The starting design is a 68-residue minibinder that lays two helices against its target, the bacterial large ribosomal subunit protein uL23.

Target sequence: MSEVLKKPLITEKLTRLQAEGKYAFKVDKYASKPEIKKAVQQRYPEVKVGKVNTMIMPSKPKGRFTQSGYIEGRAKVWKKAIVTLKEGEIDFFSEI

Starting binder sequence: SEREKMIKILKKIIKILKKIKNNLKKLLKSLKKIKMSKKIRRKITVAGTLVLIRIQDTMEELQEVINQ

In silico complex, binder last:
Amino acid sequence: MSEVLKKPLITEKLTRLQAEGKYAFKVDKYASKPEIKKAVQQRYPEVKVGKVNTMIMPSKPKGRFTQSGYIEGRAKVWKKAIVTLKEGEIDFFSEI
Amino acid sequence: SEREKMIKILKKIIKILKKIKNNLKKLLKSLKKIKMSKKIRRKITVAGTLVLIRIQDTMEELQEVINQ
């Protein structure tokens, strides 16, 4: 089975949400909220998840050059999860 | 050459930034050993993480100049 949690999302904007106990992840596109909650608690056993919000995000298309010219790539969507913790903290700075 | 002198300095700056990054990560990790409120710990961790992001971005920008 593909990994439900793909990676933490680390930007200045998302990092500021951590003051509110909110942590952003790239997750499997087909993962449900209960699956994401379970995966987060498995990965970080000291935390308790209260709320999971998900949203579908666009990505930049990747094109390539061929002998006949430029071929525009297809945009693929991905899923972002914002996980609000009831208890505990996650240290995303370790990933930098 | 002047370019070689520039690259030498940029590499030194990157080396120093990497050292600061690693030390800051160690210090942030050790915060868990200190008694403090959850609210205060979160504020410090967020501030420190923002600094780490900025250091990493700066190192990447300097490396791009070297690779020019």

Every structure and binding outcome here comes from computation, not measurement.

The binder's second helix supplies most of the contact. Its V46, L50 and I53 rest on the target's stretch from I10 to A19, its T45, L52 and Q56 meet the patch around target F93 and I96, and its T49 spans the two areas. From the first helix, L28 touches target F93 and K25 reaches the target's C-terminal end. Binder K32, R41 and R54 form salt bridges with target D91, E89 and E12, respectively. Each round edits the baseline, the best binder so far.

Round 1. Does K to L at position 25 sacrifice binding strength?

Prediction: Yes, a great deal of strength is sacrificed. Binder K25 lies against target S94 and hydrogen bonds to the backbone of target I96. Leucine's side chain cannot donate that bond, which may be why the variant cannot be placed reliably on the target. K25 stays.

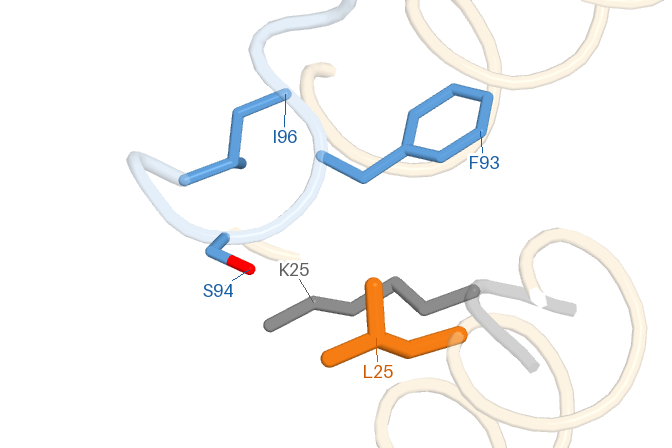
K to L at position 25, with the old side chain in gray, the new one in orange, and target F93, S94 and I96 in blue. The close-ups each come from a single predicted structure, whose polar contacts are dashed; a bond that most other predictions lack is treated as absent in the text.

Round 2. Does the variant with L to I at position 50 bind more tightly than the baseline does?

Prediction: Yes, more tightly. Both side chains sit against target E12, T15 and R16. Nearby, binder I53 gains contact with target T11, while binder R54 comes close to the similarly charged target R16. Isoleucine branches nearer the backbone, a shape that may seat the second helix better. The edit joins the baseline.

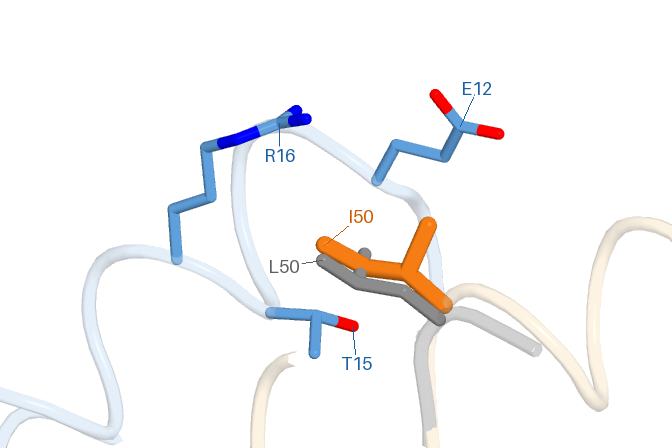
L to I at position 50, beside target E12, T15 and R16.

Round 3. True or false: R to V at position 54 makes the design a weaker binder.

Prediction: True, it becomes much weaker. Binder R54 both leans on target E12 and forms a salt bridge with it. The short, uncharged valine keeps no lasting contact, and binder I53 also loses touch with E12. The bridge seems worth more than any relief from repulsion by target R16, and arginine remains.

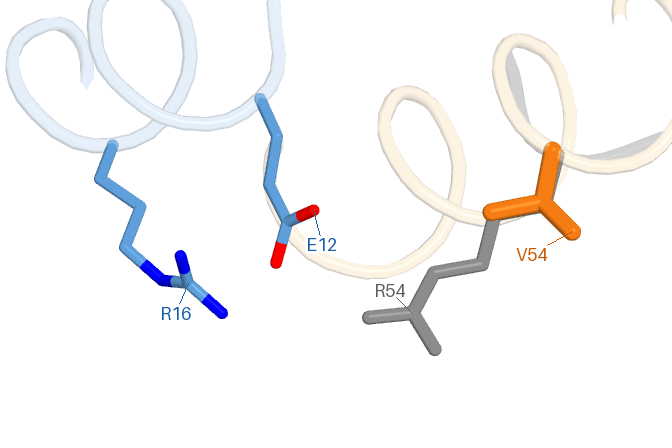
R to V at position 54, with target E12 and R16.

Round 4. Does K to A at position 38 cost binding strength?

Prediction: No, strength is roughly preserved. Lysine and alanine alike only graze target E89 from this spot on the second helix. Salt bridges from binder K32 to target D91 and from binder R42 to target E89 drop out, suggesting that they contribute little here. With no clear gain, the edit is set aside.

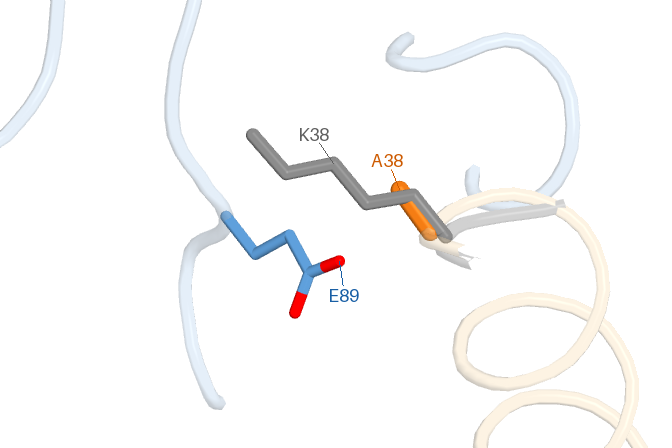
K to A at position 38, with target E89.

Round 5. Does I to L at position 40 make the binder hold the target more tightly?

Prediction: No, far less tightly. Neither residue makes a persistent contact with the target from this second-helix position, so the contacts do not explain the drop. The baseline keeps I40.

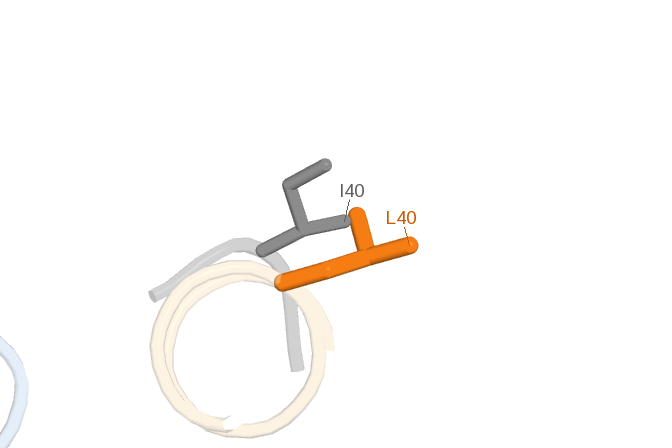
I to L at position 40, with no target residue near enough to draw.

Round 6. True or false: I to F at position 50 weakens binding.

Prediction: True, binding becomes far weaker. Isoleucine fits against target E12, T15 and R16, whereas the phenylalanine variant has no dependable bound arrangement. Since leucine also fits there, the likely problem is the bulk of the rigid aromatic ring. I50 is retained.

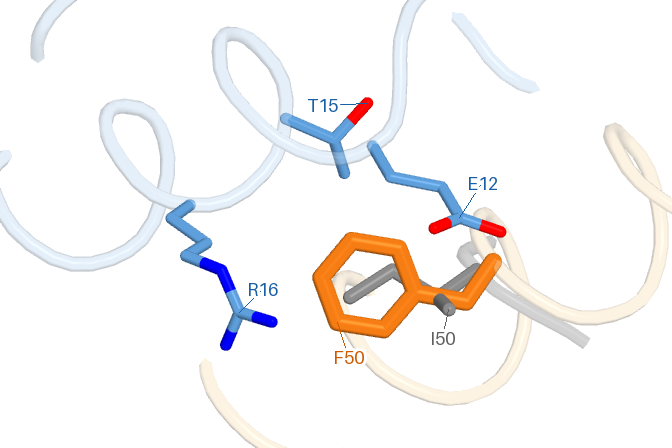
I to F at position 50, beside target E12, T15 and R16.

Round 7. Does R to E at position 54 sacrifice binding strength?

Prediction: Yes, the loss is large. A negative side chain replaces the positive partner of target E12, and the binder's placement becomes uncertain. Glutamate might in principle pair with target R16, but losing the bridge and facing another acid probably matter more. The edit is dropped.

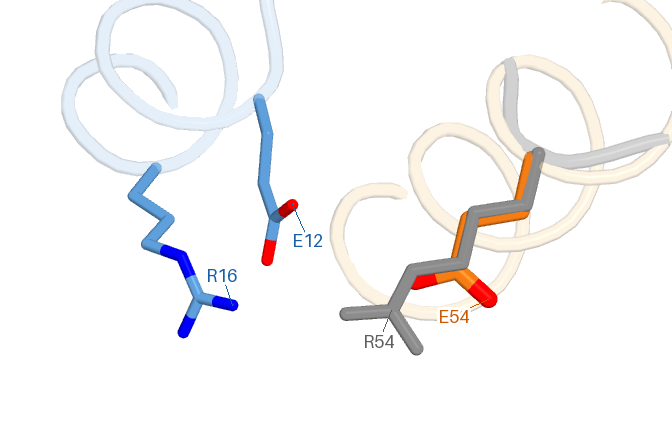
R to E at position 54, with target E12 and R16.

Round 8. Does the variant with R to M at position 54 bind more tightly than the baseline?

Prediction: No, much less tightly. Methionine offers a long, flexible chain but no charge to pair with target E12, and no convincing docked structure emerges. Alongside the valine and glutamate results, this suggests that arginine's positive tip matters and length alone is insufficient. R54 stays.

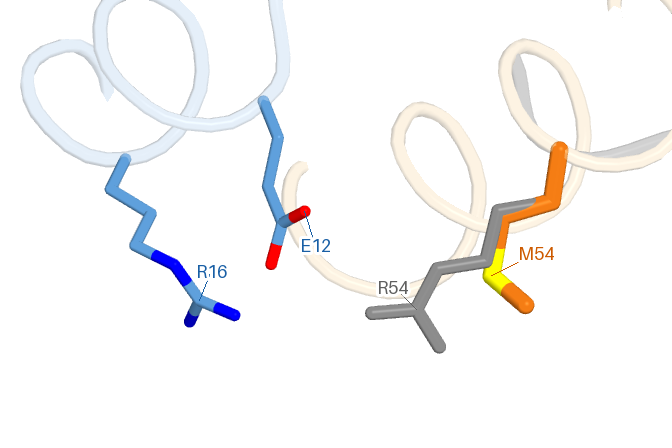
R to M at position 54, with target E12 and R16.

Round 9. True or false: K to F at position 25 makes the design a weaker binder.

Prediction: True, it becomes far weaker. The baseline's lysine hydrogen bonds to the backbone of target I96; with phenylalanine, it is unclear where the binder sits. An aromatic ring fares like leucine, plausibly because neither can donate that bond. Lysine is kept.

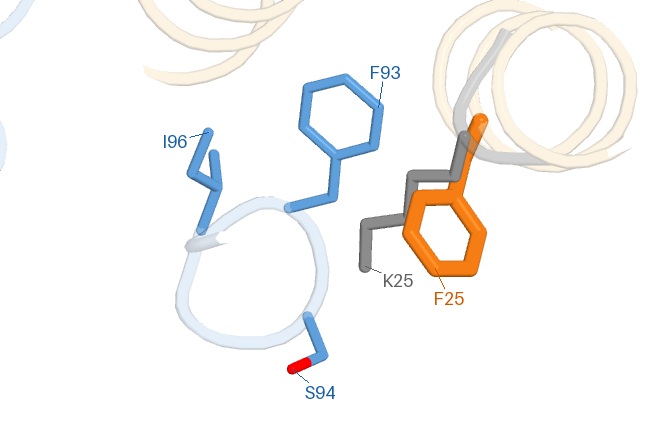
K to F at position 25, with target F93, S94 and I96.

Round 10. Do I to L at position 40 and L to M at position 62 together give up binding strength?

Prediction: No, strength is about the same. Neither second-helix position holds onto the target before or after, though binder K32 loses its bridge to target D91. M62 may offset the penalty L40 carries alone in round 5, but the contacts do not show how. Neither edit is carried forward.

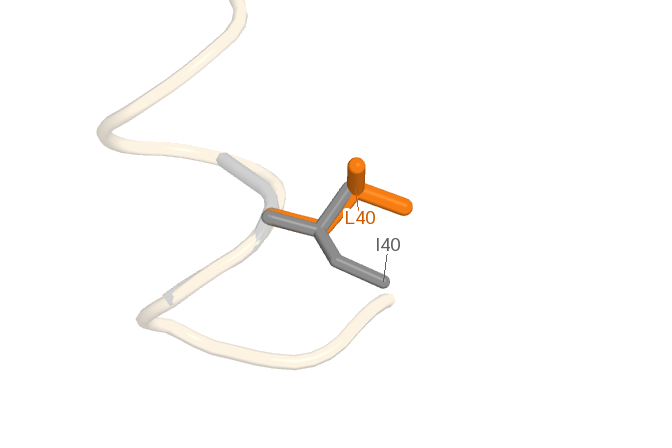
I to L at position 40, with no target residue within drawing range.

Round 11. With I to L at position 50 and R to D at position 54, does the design bind more tightly?

Prediction: No, far less tightly. Leucine still meets target E12, T15 and R16, but aspartate finds no stable partner, so the bridge to E12 is gone. Binder R42, T49 and I53 lose contact with target E89, F93 and T11, respectively, although binder T45 now touches target D91. Earlier rounds suggest that both edits hurt, with the loss of arginine probably costing more. Both are discarded.

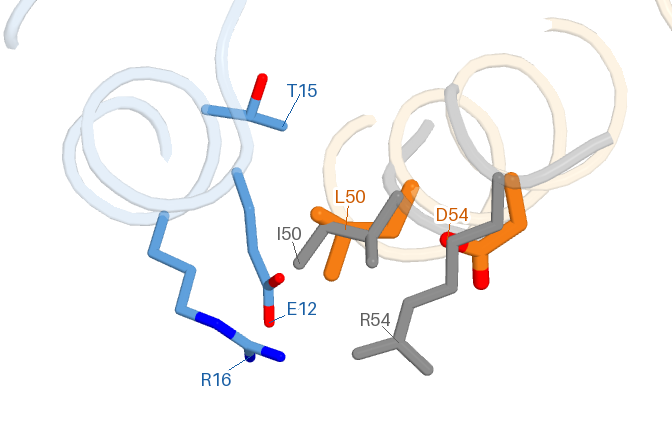
I to L at position 50 and R to D at position 54, with target E12, T15 and R16.

Round 12. True or false: D to R at position 57 weakens binding.

Prediction: False, binding becomes stronger. Binder D57, about one helical turn beyond R54, has no regular contact with the target. Arginine reaches target E12 and forms a salt bridge. Replacing a short acid with a long, positive side chain appears to suit this glutamate, which now pairs with both arginines. R57 enters the baseline.

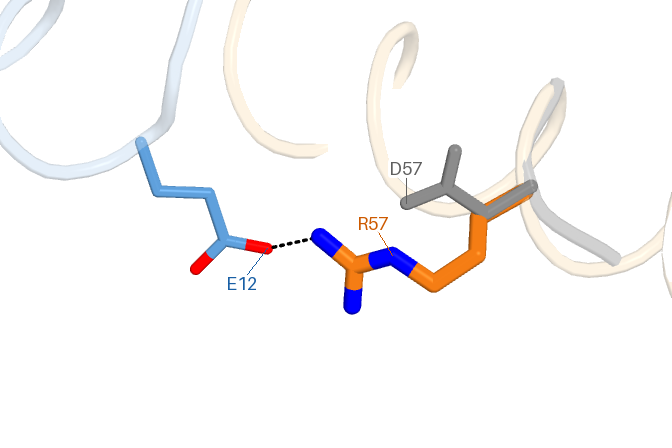
D to R at position 57, with target E12.

Round 13. Do K to M at position 26 and T to V at position 45 sacrifice binding strength?

Prediction: No, strength improves. Position 26, on the first helix, makes no sustained target contact with either residue. Position 45 stays against target F93, and binder R41 gains a bridge to target D91. Valine replaces threonine's hydroxyl with a methyl group, which may better suit the nonpolar ring, but neither edit is tested alone, so the credit cannot be assigned. Both are carried forward.

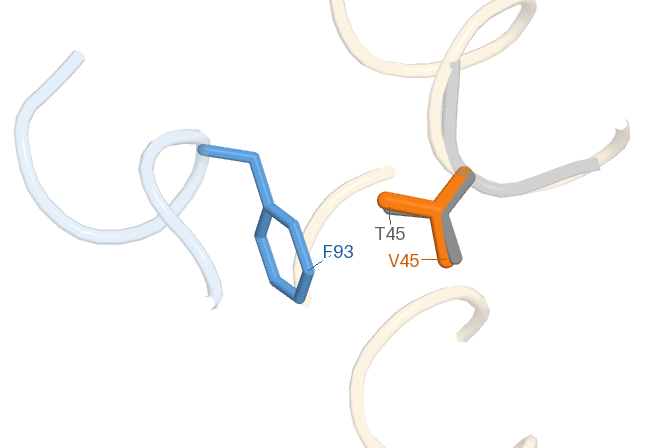
T to V at position 45, with target F93.

Round 14. On this baseline, does I to L at position 40 give tighter binding?

Prediction: No, binding is about as tight. Position 40 again stays off the target. Binder R41 loses its bridge to target E89, while binder R42 gains packing against that residue. The contrast with round 5 suggests that this edit's effect depends on the rest of the sequence. I40 remains.

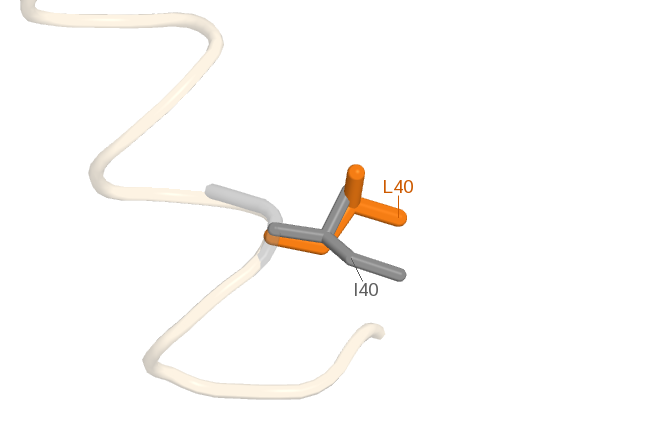
I to L at position 40, with no target residue close enough to show.

Round 15. True or false: L to G at position 28 makes the design a weaker binder.

Prediction: True, it becomes weaker. Leucine presses on target F93, which glycine hardly brushes. Binder K29 also leaves that ring, and binder R41 and R42 lose their respective bridges to target D91 and E89. New contacts, from binder K21 to the backbone of target I96 and from binder V45 to target D91, apparently fail to compensate. Glycine probably leaves the ring less covered and may loosen the first helix. L28 stays.

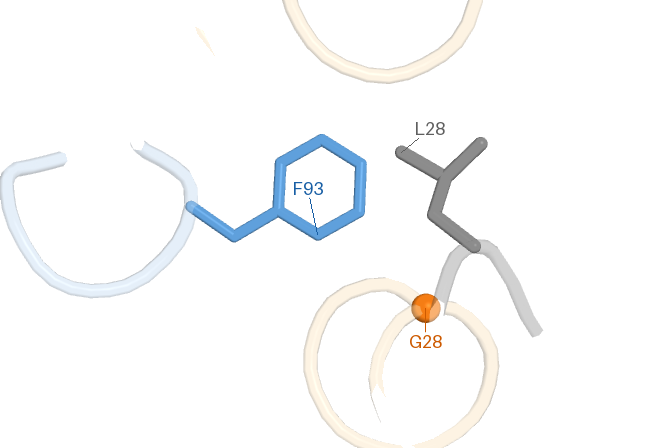
L to G at position 28, with target F93.

Round 16. Does K to R at position 11 cost binding strength?

Prediction: No, strength is essentially preserved. The swap keeps a positive charge at a first-helix position where neither side chain engages the target consistently. The baseline is unchanged.

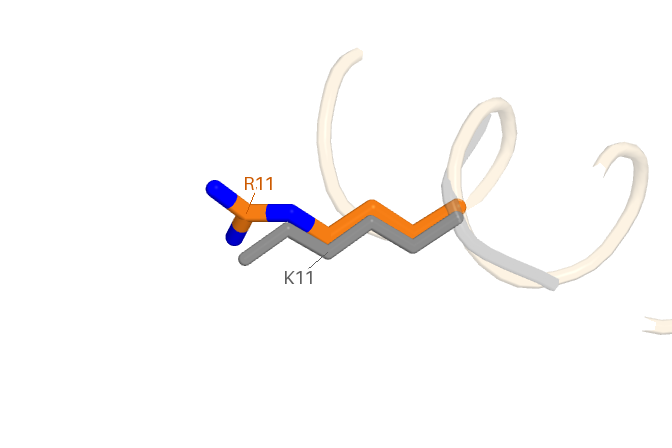
K to R at position 11, with no target residue near enough to appear.

The best design overall carries K to M at position 26, T to V at position 45, L to I at position 50 and D to R at position 57. Its interface is confidently modelled, and it is predicted to bind far more strongly than the starting design.

Final binder sequence: SEREKMIKILKKIIKILKKIKNNLKMLLKSLKKIKMSKKIRRKIVVAGTIVLIRIQRTMEELQEVINQ

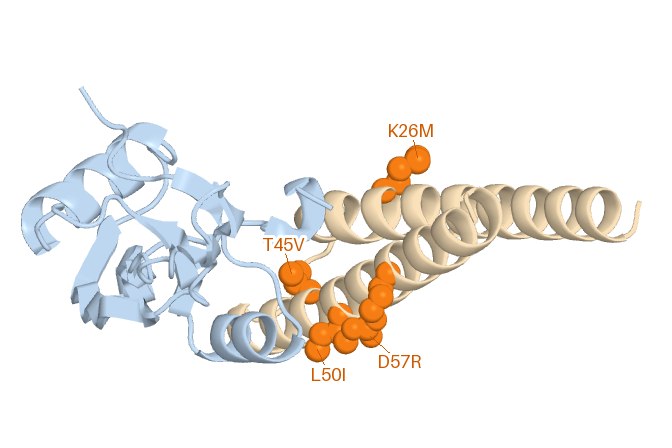
The whole final complex, with the target in pale blue, the binder in pale orange and the side chains that differ from the start as orange spheres.

Against this target, the predictions favor nonpolar packing on two patches, bordered by positive side chains. At the patch around target E12, T15 and R16, they prefer isoleucine to leucine at binder position 50, flanked by binder V46 and I53, with arginines at positions 54 and 57 to pair with target E12. Around target F93, they favor keeping leucine at binder position 28, with binder V45, T49 and L52 also covering the ring, although the evidence for V45 comes only together with M26. Lysine is favored at binder position 25, where it can hydrogen bond to the backbone of target I96. Binder K32, R41 and R42 complement target D91 and E89, but individual bridges there appear more dispensable.

The predictions argue against an aromatic ring at binder position 50, nonpolar or acidic replacements at 54, hydrophobic replacements at 25, and glycine at 28.